The target is thioredoxin from Diptera, a small redox protein whose active site holds the cysteine pair of the WCGPC motif; the sequence shown may be one domain of it. The binder is an antibody Fv, with a heavy chain (HC) and a light chain (LC), each numbered sequentially from its first residue.

Target sequence: MVYQVKDKADLDGQLTKAAGKLVVLDFFATWCGPCKMISPKLVELSAQYPDSVVILKIDVDDCEDIAMEYNISSMPTFVFLKNGDKIQEFAGANATRLEDVIKANI

Starting design: VH: QVQLVQSGSELKKPGASVKVSCKASGYTFTYFPIHWVRQAPGQGLEWMGWIDARTGKPTYADDFKGRFVFSLDTSVSTAYLQISSLKAEDTAVYYCARTKFLRRDFKYWGQGTLVTVSS VL: DIVMTQSPLSLPVTPGEPASISCKSSQSLLDSGSGKNQLAWYLQKPGQSPQLLIYWASNLASGVPDRFSGSGSGTDFTLKISRVEAEDVGVYYCKQDNSPFAFGQGTKLEIK

Folding the sequences together gives this model.
Amino acid sequence: MVYQVKDKADLDGQLTKAAGKLVVLDFFATWCGPCKMISPKLVELSAQYPDSVVILKIDVDDCEDIAMEYNISSMPTFVFLKNGDKIQEFAGANATRLEDVIKANI
Amino acid sequence: QVQLVQSGSELKKPGASVKVSCKASGYTFTYFPIHWVRQAPGQGLEWMGWIDARTGKPTYADDFKGRFVFSLDTSVSTAYLQISSLKAEDTAVYYCARTKFLRRDFKYWGQGTLVTVSS
Amino acid sequence: DIVMTQSPLSLPVTPGEPASISCKSSQSLLDSGSGKNQLAWYLQKPGQSPQLLIYWASNLASGVPDRFSGSGSGTDFTLKISRVEAEDVGVYYCKQDNSPFAFGQGTKLEIK
Repeated sequence: MVYQVKDKADLDGQLTKAAGKLVVLDFFATWCGPCKMISPKLVELSAQYPDSVVILKIDVDDCEDIAMEYNISSMPTFVFLKNGDKIQEFAGANATRLEDVIKANI
Repeated sequence: QVQLVQSGSELKKPGASVKVSCKASGYTFTYFPIHWVRQAPGQGLEWMGWIDARTGKPTYADDFKGRFVFSLDTSVSTAYLQISSLKAEDTAVYYCARTKFLRRDFKYWGQGTLVTVSS
Repeated sequence: DIVMTQSPLSLPVTPGEPASISCKSSQSLLDSGSGKNQLAWYLQKPGQSPQLLIYWASNLASGVPDRFSGSGSGTDFTLKISRVEAEDVGVYYCKQDNSPFAFGQGTKLEIK
């Protein structure tokens, strides 16, 4: 499912629970039009790969410290993690690329 | 909750120095610069510059290059404005301020510190 | 440096009526990198610190009543209050957010 992270401690807990799965961090803002447009695709992909993929949404206005730590400069930005290691990231609401990266890493 | 709490008002004579503090809480202090804004009595807001909280490097607006010094103590999450060789024209309220992530507006403000310079 | 000019400088208003404040910049405030107009509006109520009302020319800041709105682009910007309330009394400042930062002179809104 798509889970919205509350704070840094919550993110760390979610990453621990997701060991062995592909984690997709979706950095978004409520003022970001492209973020709103790709949101249904994230729900779809989460439902399509429920045992292989964890999608974590991070509101950059609520979680400024997390966004700073990941050096986020635009939204949406997708960061792909496996067992805590970043394997890829890209910015922009590219649904095809999002799905392709997910499929390639599960 | 992001808070900026400033030191209390100061009454000084011309030629003295003053050091205004701005204690930050509710966030990682080194992640965001601290800006300083001056408001003389009955006057508008003037941007004075900012200090990079990670490096301690200050940037001053042109009118504030000289007697105005920005500094920090990261161990107590505090920024400082020091004014030397005080003049009567330095009488003002001094504010610290911080932006939101990826924004340049001042979402967060200290309560202001009145510095009065009088003979 | 970018010069900011507000008008009017004094604005007496009857409660319940609309108010409009103009802010003009000497250069475009459209930031090509972000695509945002780097213009913010602040209210300073008597005896208080300034508070953010609008960012990026038209985005309402969290907790600000929706009777406030911002518009404009480039060099011409407007703050509107659809129905002025007694708590809206104070000085309104625009600020351009392209370095070096600059405030407008302020517009004092008063109840007449």

The site on thioredoxin lies beside the active-site motif. Helical residues G33, P34, E64, D65, A67, M68 and E69 contribute to it, together with loop residues W31, C32, V60, D61, I72, S73, S74 and M75. It therefore offers acidic side chains (D61, E64, D65, E69) next to greasy or aromatic ones (W31, V60, M68, I72, M75). In the starting model, HC Y31 and F32 in CDR-H1 lie against the helix around M68. In CDR-H3, R98 and K100 form salt bridges with E64, F101 sits among V60, E64, A67, M68 and I72, and L102 contacts S73 and M75. From the light chain, W56 in CDR-L2 stacks against W31.

All structures and all effects on binding described here come from computation; none has been measured. Each trial is compared with the reference, meaning the best design so far, and the starting design is the first reference.

Trial 1 combines two HC mutations, F32G in CDR-H1 and L102H in CDR-H3. Together they are predicted to impair binding severely, and the reference is unchanged. In the reference, F32 touches thioredoxin E64 and M68, while L102 touches S73 and M75. The mutant model gives no reliable placement for either new residue. Glycine has no side chain to offer M68, and histidine is more polar than leucine, so a loss of nonpolar contact is a likely reason, though the two effects cannot be separated.

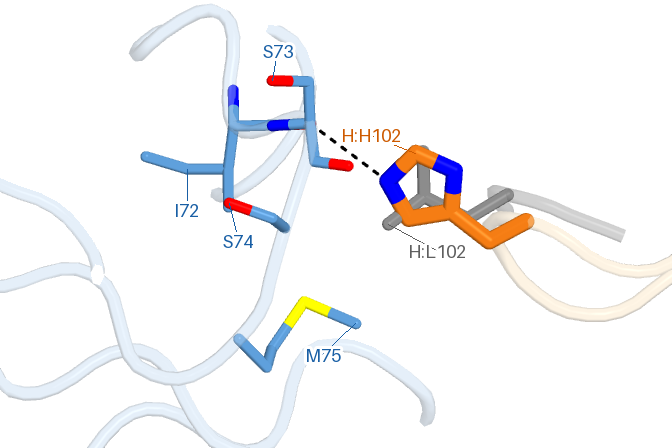
HC L102H in CDR-H3, with the old side chain in gray, the new one in orange and target residues I72, S73, S74 and M75 in blue. Dashes in these pictures mark polar contacts in a single prediction; the text goes by what most predictions agree on, which may be fewer bonds.

Trial 2 pairs HC Y31F in CDR-H1 with LC N59F in CDR-L2. Predicted binding is essentially unchanged, so the reference stays. The phenylalanine at HC 31 keeps the tyrosine's contacts with thioredoxin D65 and M68, which suggests that the hydroxyl contributes little there. LC N59 only grazes W31, whereas F59 lies firmly against it, yet this extra aromatic contact brings no net predicted gain.

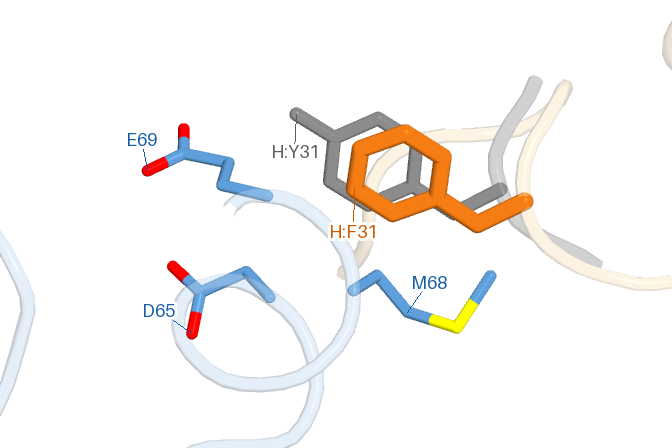
HC Y31F in CDR-H1, shown with target residues D65, M68 and E69.

Trial 3 returns to the two HC positions of trial 1 with milder substitutions, F32Y and L102I. A large predicted loss follows, and the reference is kept. Tyrosine retains the aromatic ring but adds a polar hydroxyl near M68; isoleucine is as greasy as leucine but differently shaped. Neither can be placed with confidence, so the contacts do not show which change does the harm. The pair may simply tolerate little alteration.

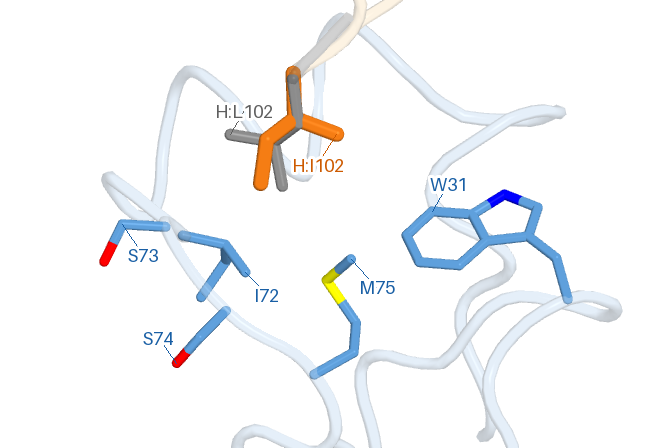
HC L102I in CDR-H3, shown with target residues W31, I72, S73, S74 and M75.

Trial 4 changes two LC residues that face thioredoxin W31: K36Y in CDR-L1 and W56M in CDR-L2. The modelled interaction gets stronger, and this double mutant becomes the reference. K36 has only marginal contact with W31, while Y36 rests against it; M56 preserves the contact that W56 made. Nearby, LC Y55 and HC R103 also reach W31, and R103 forms a salt bridge with D61. Two HC contacts disappear, F32 with M68 and K100 with E64. An aromatic ring in place of a lysine plausibly suits the tryptophan better, but the mutations are not tested apart.

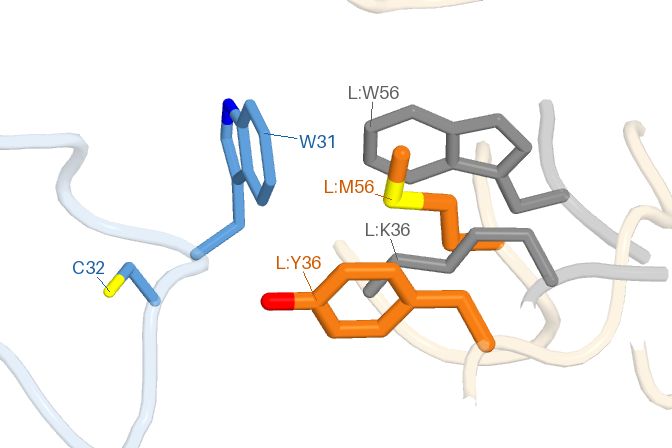
LC K36Y and W56M, shown with target residues W31 and C32.

Trial 5 introduces HC A53T in CDR-H2 and HC Y108I in CDR-H3. Binding is again predicted to improve, and both mutations are carried forward in the new reference. Neither position makes a lasting contact with thioredoxin before or after the change. The one visible difference is that HC K100 regains its contact with E64, and this is too little to explain the gain or to assign it to either mutation.

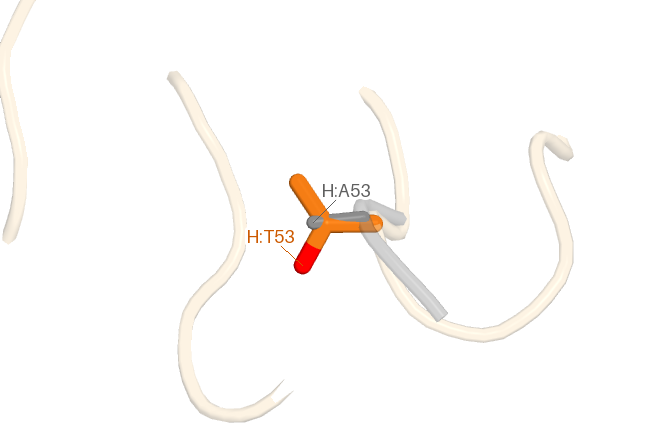
HC A53T in CDR-H2, with no target residue close enough to be drawn.

In trial 6 the single mutation is LC F101Y in CDR-L3, and the prediction barely moves. The reference stands. Neither the phenylalanine nor the tyrosine makes a stable contact with thioredoxin, so an added hydroxyl would be expected to matter little here.

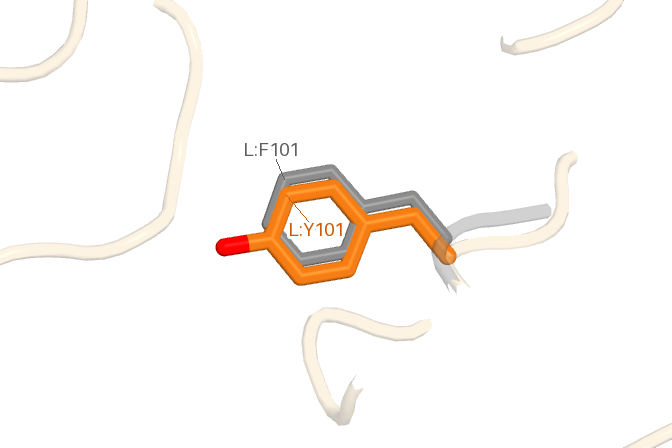
LC F101Y in CDR-L3, with no target residue close enough to be drawn.

Trial 7 tests HC L102R in CDR-H3 alone. It is predicted to impair binding, and L102 remains in the reference. There, the leucine touches thioredoxin W31 and S73. The arginine leaves W31, contacts S73 and M75, and gains a side-chain hydrogen bond to the backbone of S73. That new bond evidently does not compensate in the model, perhaps because a charged side chain suits this largely uncharged spot less well than a greasy one.

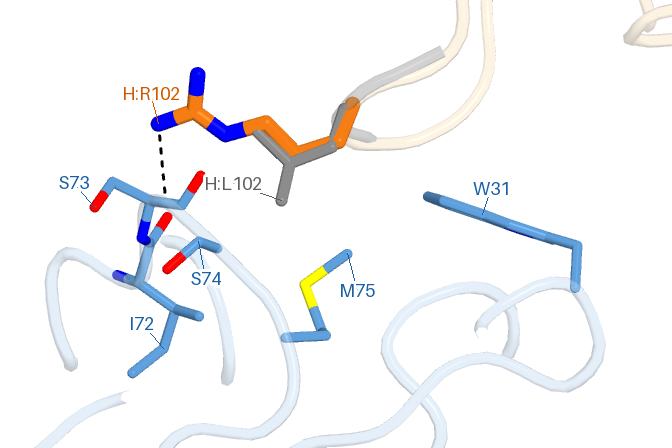
HC L102R in CDR-H3, shown with target residues W31, I72, S73, S74 and M75.

Trial 8 replaces the neighbouring arginine, with HC R103Y. The modelled interaction becomes much weaker, and the reference does not change. R103 does two jobs: it lies against thioredoxin W31 and forms a salt bridge with D61. The tyrosine has no dependable position in the model. It could in principle still meet a tryptophan, but it carries no positive charge to pair with D61, which probably accounts for much of the loss.

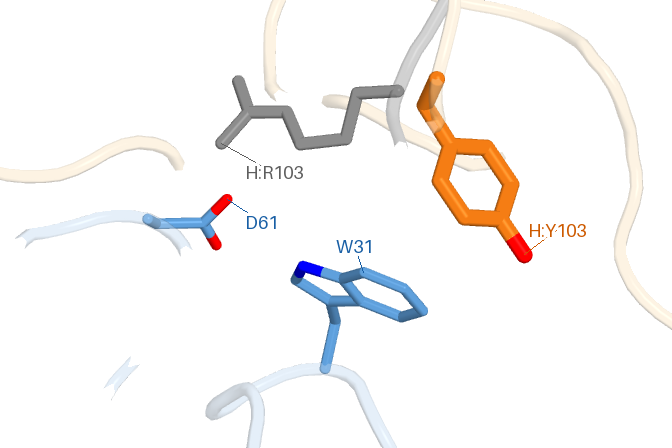
HC R103Y in CDR-H3, shown with target residues W31 and D61.

Trial 9 enlarges a central CDR-H3 side chain through HC F101W. A predicted loss results, and F101 is retained. The phenylalanine contacts thioredoxin V60, E64, A67, M68 and I72, and its backbone hydrogen-bonds to E64. The tryptophan keeps that backbone bond and adds a side-chain hydrogen bond to the backbone of I72, but packs only against E64 and M68. The larger ring system seems to fit this nonpolar surface less well.

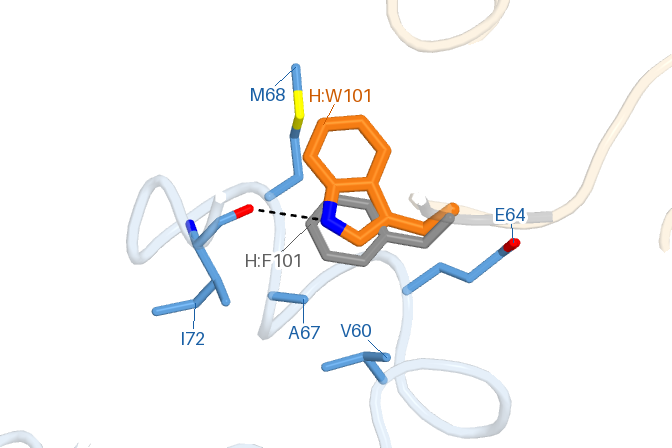
HC F101W in CDR-H3, shown with target residues V60, E64, A67, M68 and I72.

Trial 10 joins two CDR-H3 mutations, HC R98Y and F101I. The outcome is a large predicted loss, leaving the reference in place. R98 forms a salt bridge with thioredoxin E64, and F101 has the contacts described in trial 9. Neither replacement settles into a trustworthy position. Tyrosine cannot supply the positive charge that E64 attracts, a plausible cause, but the separate effect of isoleucine remains unknown.

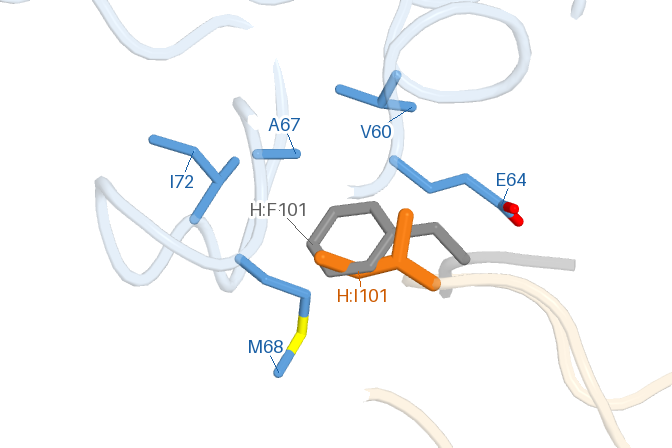
HC F101I in CDR-H3, shown with target residues V60, E64, A67, M68 and I72.

Trial 11 alters the same two positions differently, as HC R98F/F101H. It too is predicted to impair binding severely, and the reference persists. Phenylalanine, like tyrosine, removes the charge facing E64, while histidine puts a more polar ring where F101 meets V60, M68 and I72. Both new residues lack a reliable placement. Either change could be harmful, and the result does not divide the blame.

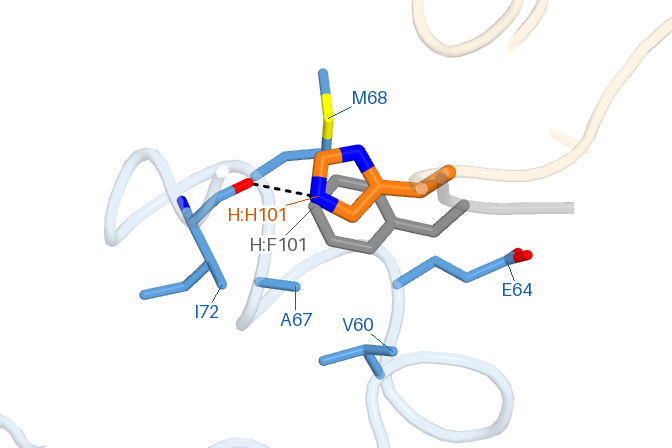
HC F101H in CDR-H3, shown with target residues V60, E64, A67, M68 and I72.

Trial 12 makes HC F101V on its own. This mutation is predicted to improve binding, and V101 enters the reference. Valine still contacts thioredoxin V60, E64 and M68, and the backbone hydrogen bond to E64 survives, although the contacts with A67 and I72 are gone. Elsewhere, HC F32 regains M68 and L102 reaches S74. A compact greasy side chain may simply fit better here than a bulky aromatic one, which would also agree with the loss seen for tryptophan.

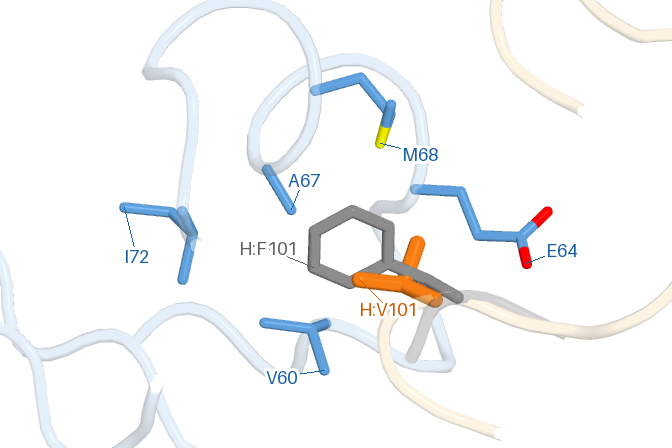
HC F101V in CDR-H3, shown with target residues V60, E64, A67, M68 and I72.

Trial 13 revisits the light-chain pair with Y36F and M56W, the latter restoring the starting residue. Predicted binding drops sharply, so Y36 and M56 stay in the reference. Both new side chains still touch thioredoxin W31. The visible losses are in the heavy chain: K100 no longer packs against D61, L102 leaves S74, and R103 leaves W31. A bulkier tryptophan at LC 56 may disturb these neighbours, but the loss of the Y36 hydroxyl cannot be ruled out.

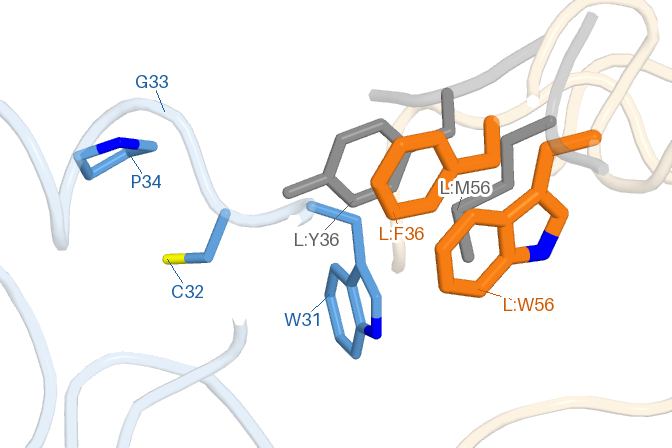
LC Y36F and M56W, shown with target residues W31, C32, G33 and P34.

Trial 14 tests HC R103N in CDR-H3. It causes a large predicted loss, and R103 is kept. The arginine's contact with thioredoxin W31 and salt bridge with D61 have no dependable counterpart in the mutant model. Asparagine is polar but uncharged and shorter, so, like tyrosine in trial 8, it cannot replace the charge pairing with D61.

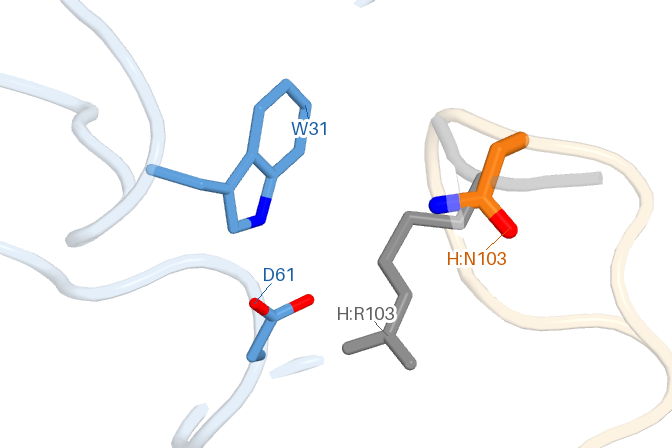
HC R103N in CDR-H3, shown with target residues W31 and D61.

Trial 15 combines LC Q38E in CDR-L1 with LC F101Y in CDR-L3. The prediction is practically level with the reference, which is retained. Neither position has a lasting contact with thioredoxin in either form, so the added negative charge and hydroxyl have no evident partner on the target.

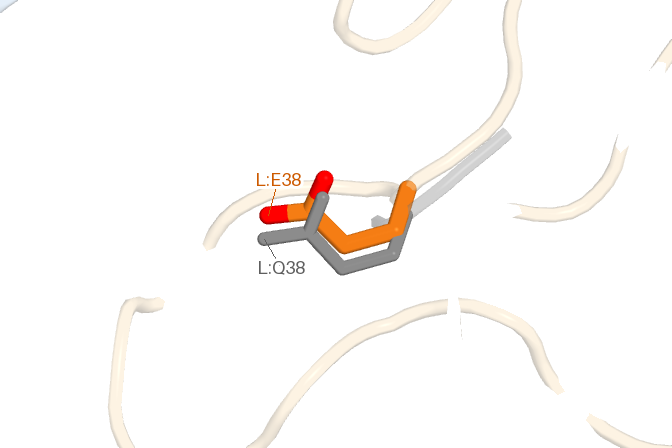
LC Q38E in CDR-L1, with no target residue close enough to be drawn.

Trial 16 keeps LC Q38E but joins it to LC D97E in CDR-L3. No meaningful change is predicted, and neither mutation is adopted. Both sites remain away from thioredoxin, and D97E preserves the negative charge. HC L102 gains a contact with I72, without a visible benefit to the prediction.

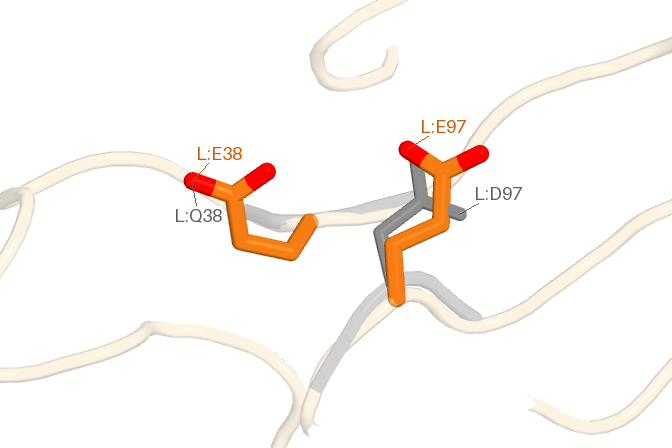
LC Q38E and D97E, with no target residue close enough to be drawn.

The best design overall is therefore the reference set in trial 12. It carries HC A53T, F101V and Y108I with LC K36Y and W56M, and its predicted binding is far better than that of the starting design.

Final design: VH: QVQLVQSGSELKKPGASVKVSCKASGYTFTYFPIHWVRQAPGQGLEWMGWIDTRTGKPTYADDFKGRFVFSLDTSVSTAYLQISSLKAEDTAVYYCARTKVLRRDFKIWGQGTLVTVSS VL: DIVMTQSPLSLPVTPGEPASISCKSSQSLLDSGSGYNQLAWYLQKPGQSPQLLIYMASNLASGVPDRFSGSGSGTDFTLKISRVEAEDVGVYYCKQDNSPFAFGQGTKLEIK

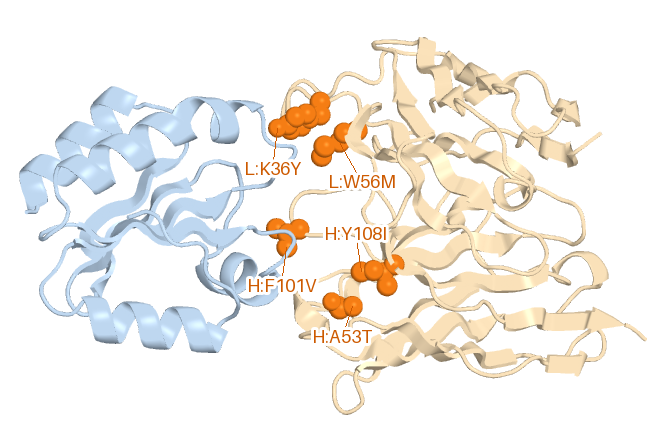
The whole final complex, with the target in pale blue, the binder in pale orange and the side chains that differ from the start as orange spheres.

The predictions favor a binder that meets thioredoxin's acidic residues with positive charge and its exposed greasy surface with well-fitted nonpolar side chains. HC R103 is the clearest case: it faces W31 and D61, and both uncharged replacements, each tested alone, bring large predicted losses. HC R98 and K100 both pair with E64. Keeping R98 is prudent, though it was changed only together with F101, and K100 was never varied.

At HC 101, beside V60, E64 and M68, compact valine is favored over phenylalanine, and tryptophan is disfavored; isoleucine and histidine remain unresolved because R98 changed with them. At HC 102, near S73, S74 and M75, leucine is preferred to arginine. HC F32, against E64 and M68, is best left alone, although its mutations always came with changes at L102. HC Y31 appears to tolerate phenylalanine.

Around W31, the combination of LC Y36 and M56 is favored, while returning tryptophan to LC 56 alongside F36 is not; the share of each residue is unresolved. More contact with W31 is not enough by itself, as LC N59F suggests. Changes at LC 38, 97 and 101, away from the target, are expected to do little, yet HC A53T/Y108I shows that distant mutations can still shift a prediction for reasons the contacts do not reveal.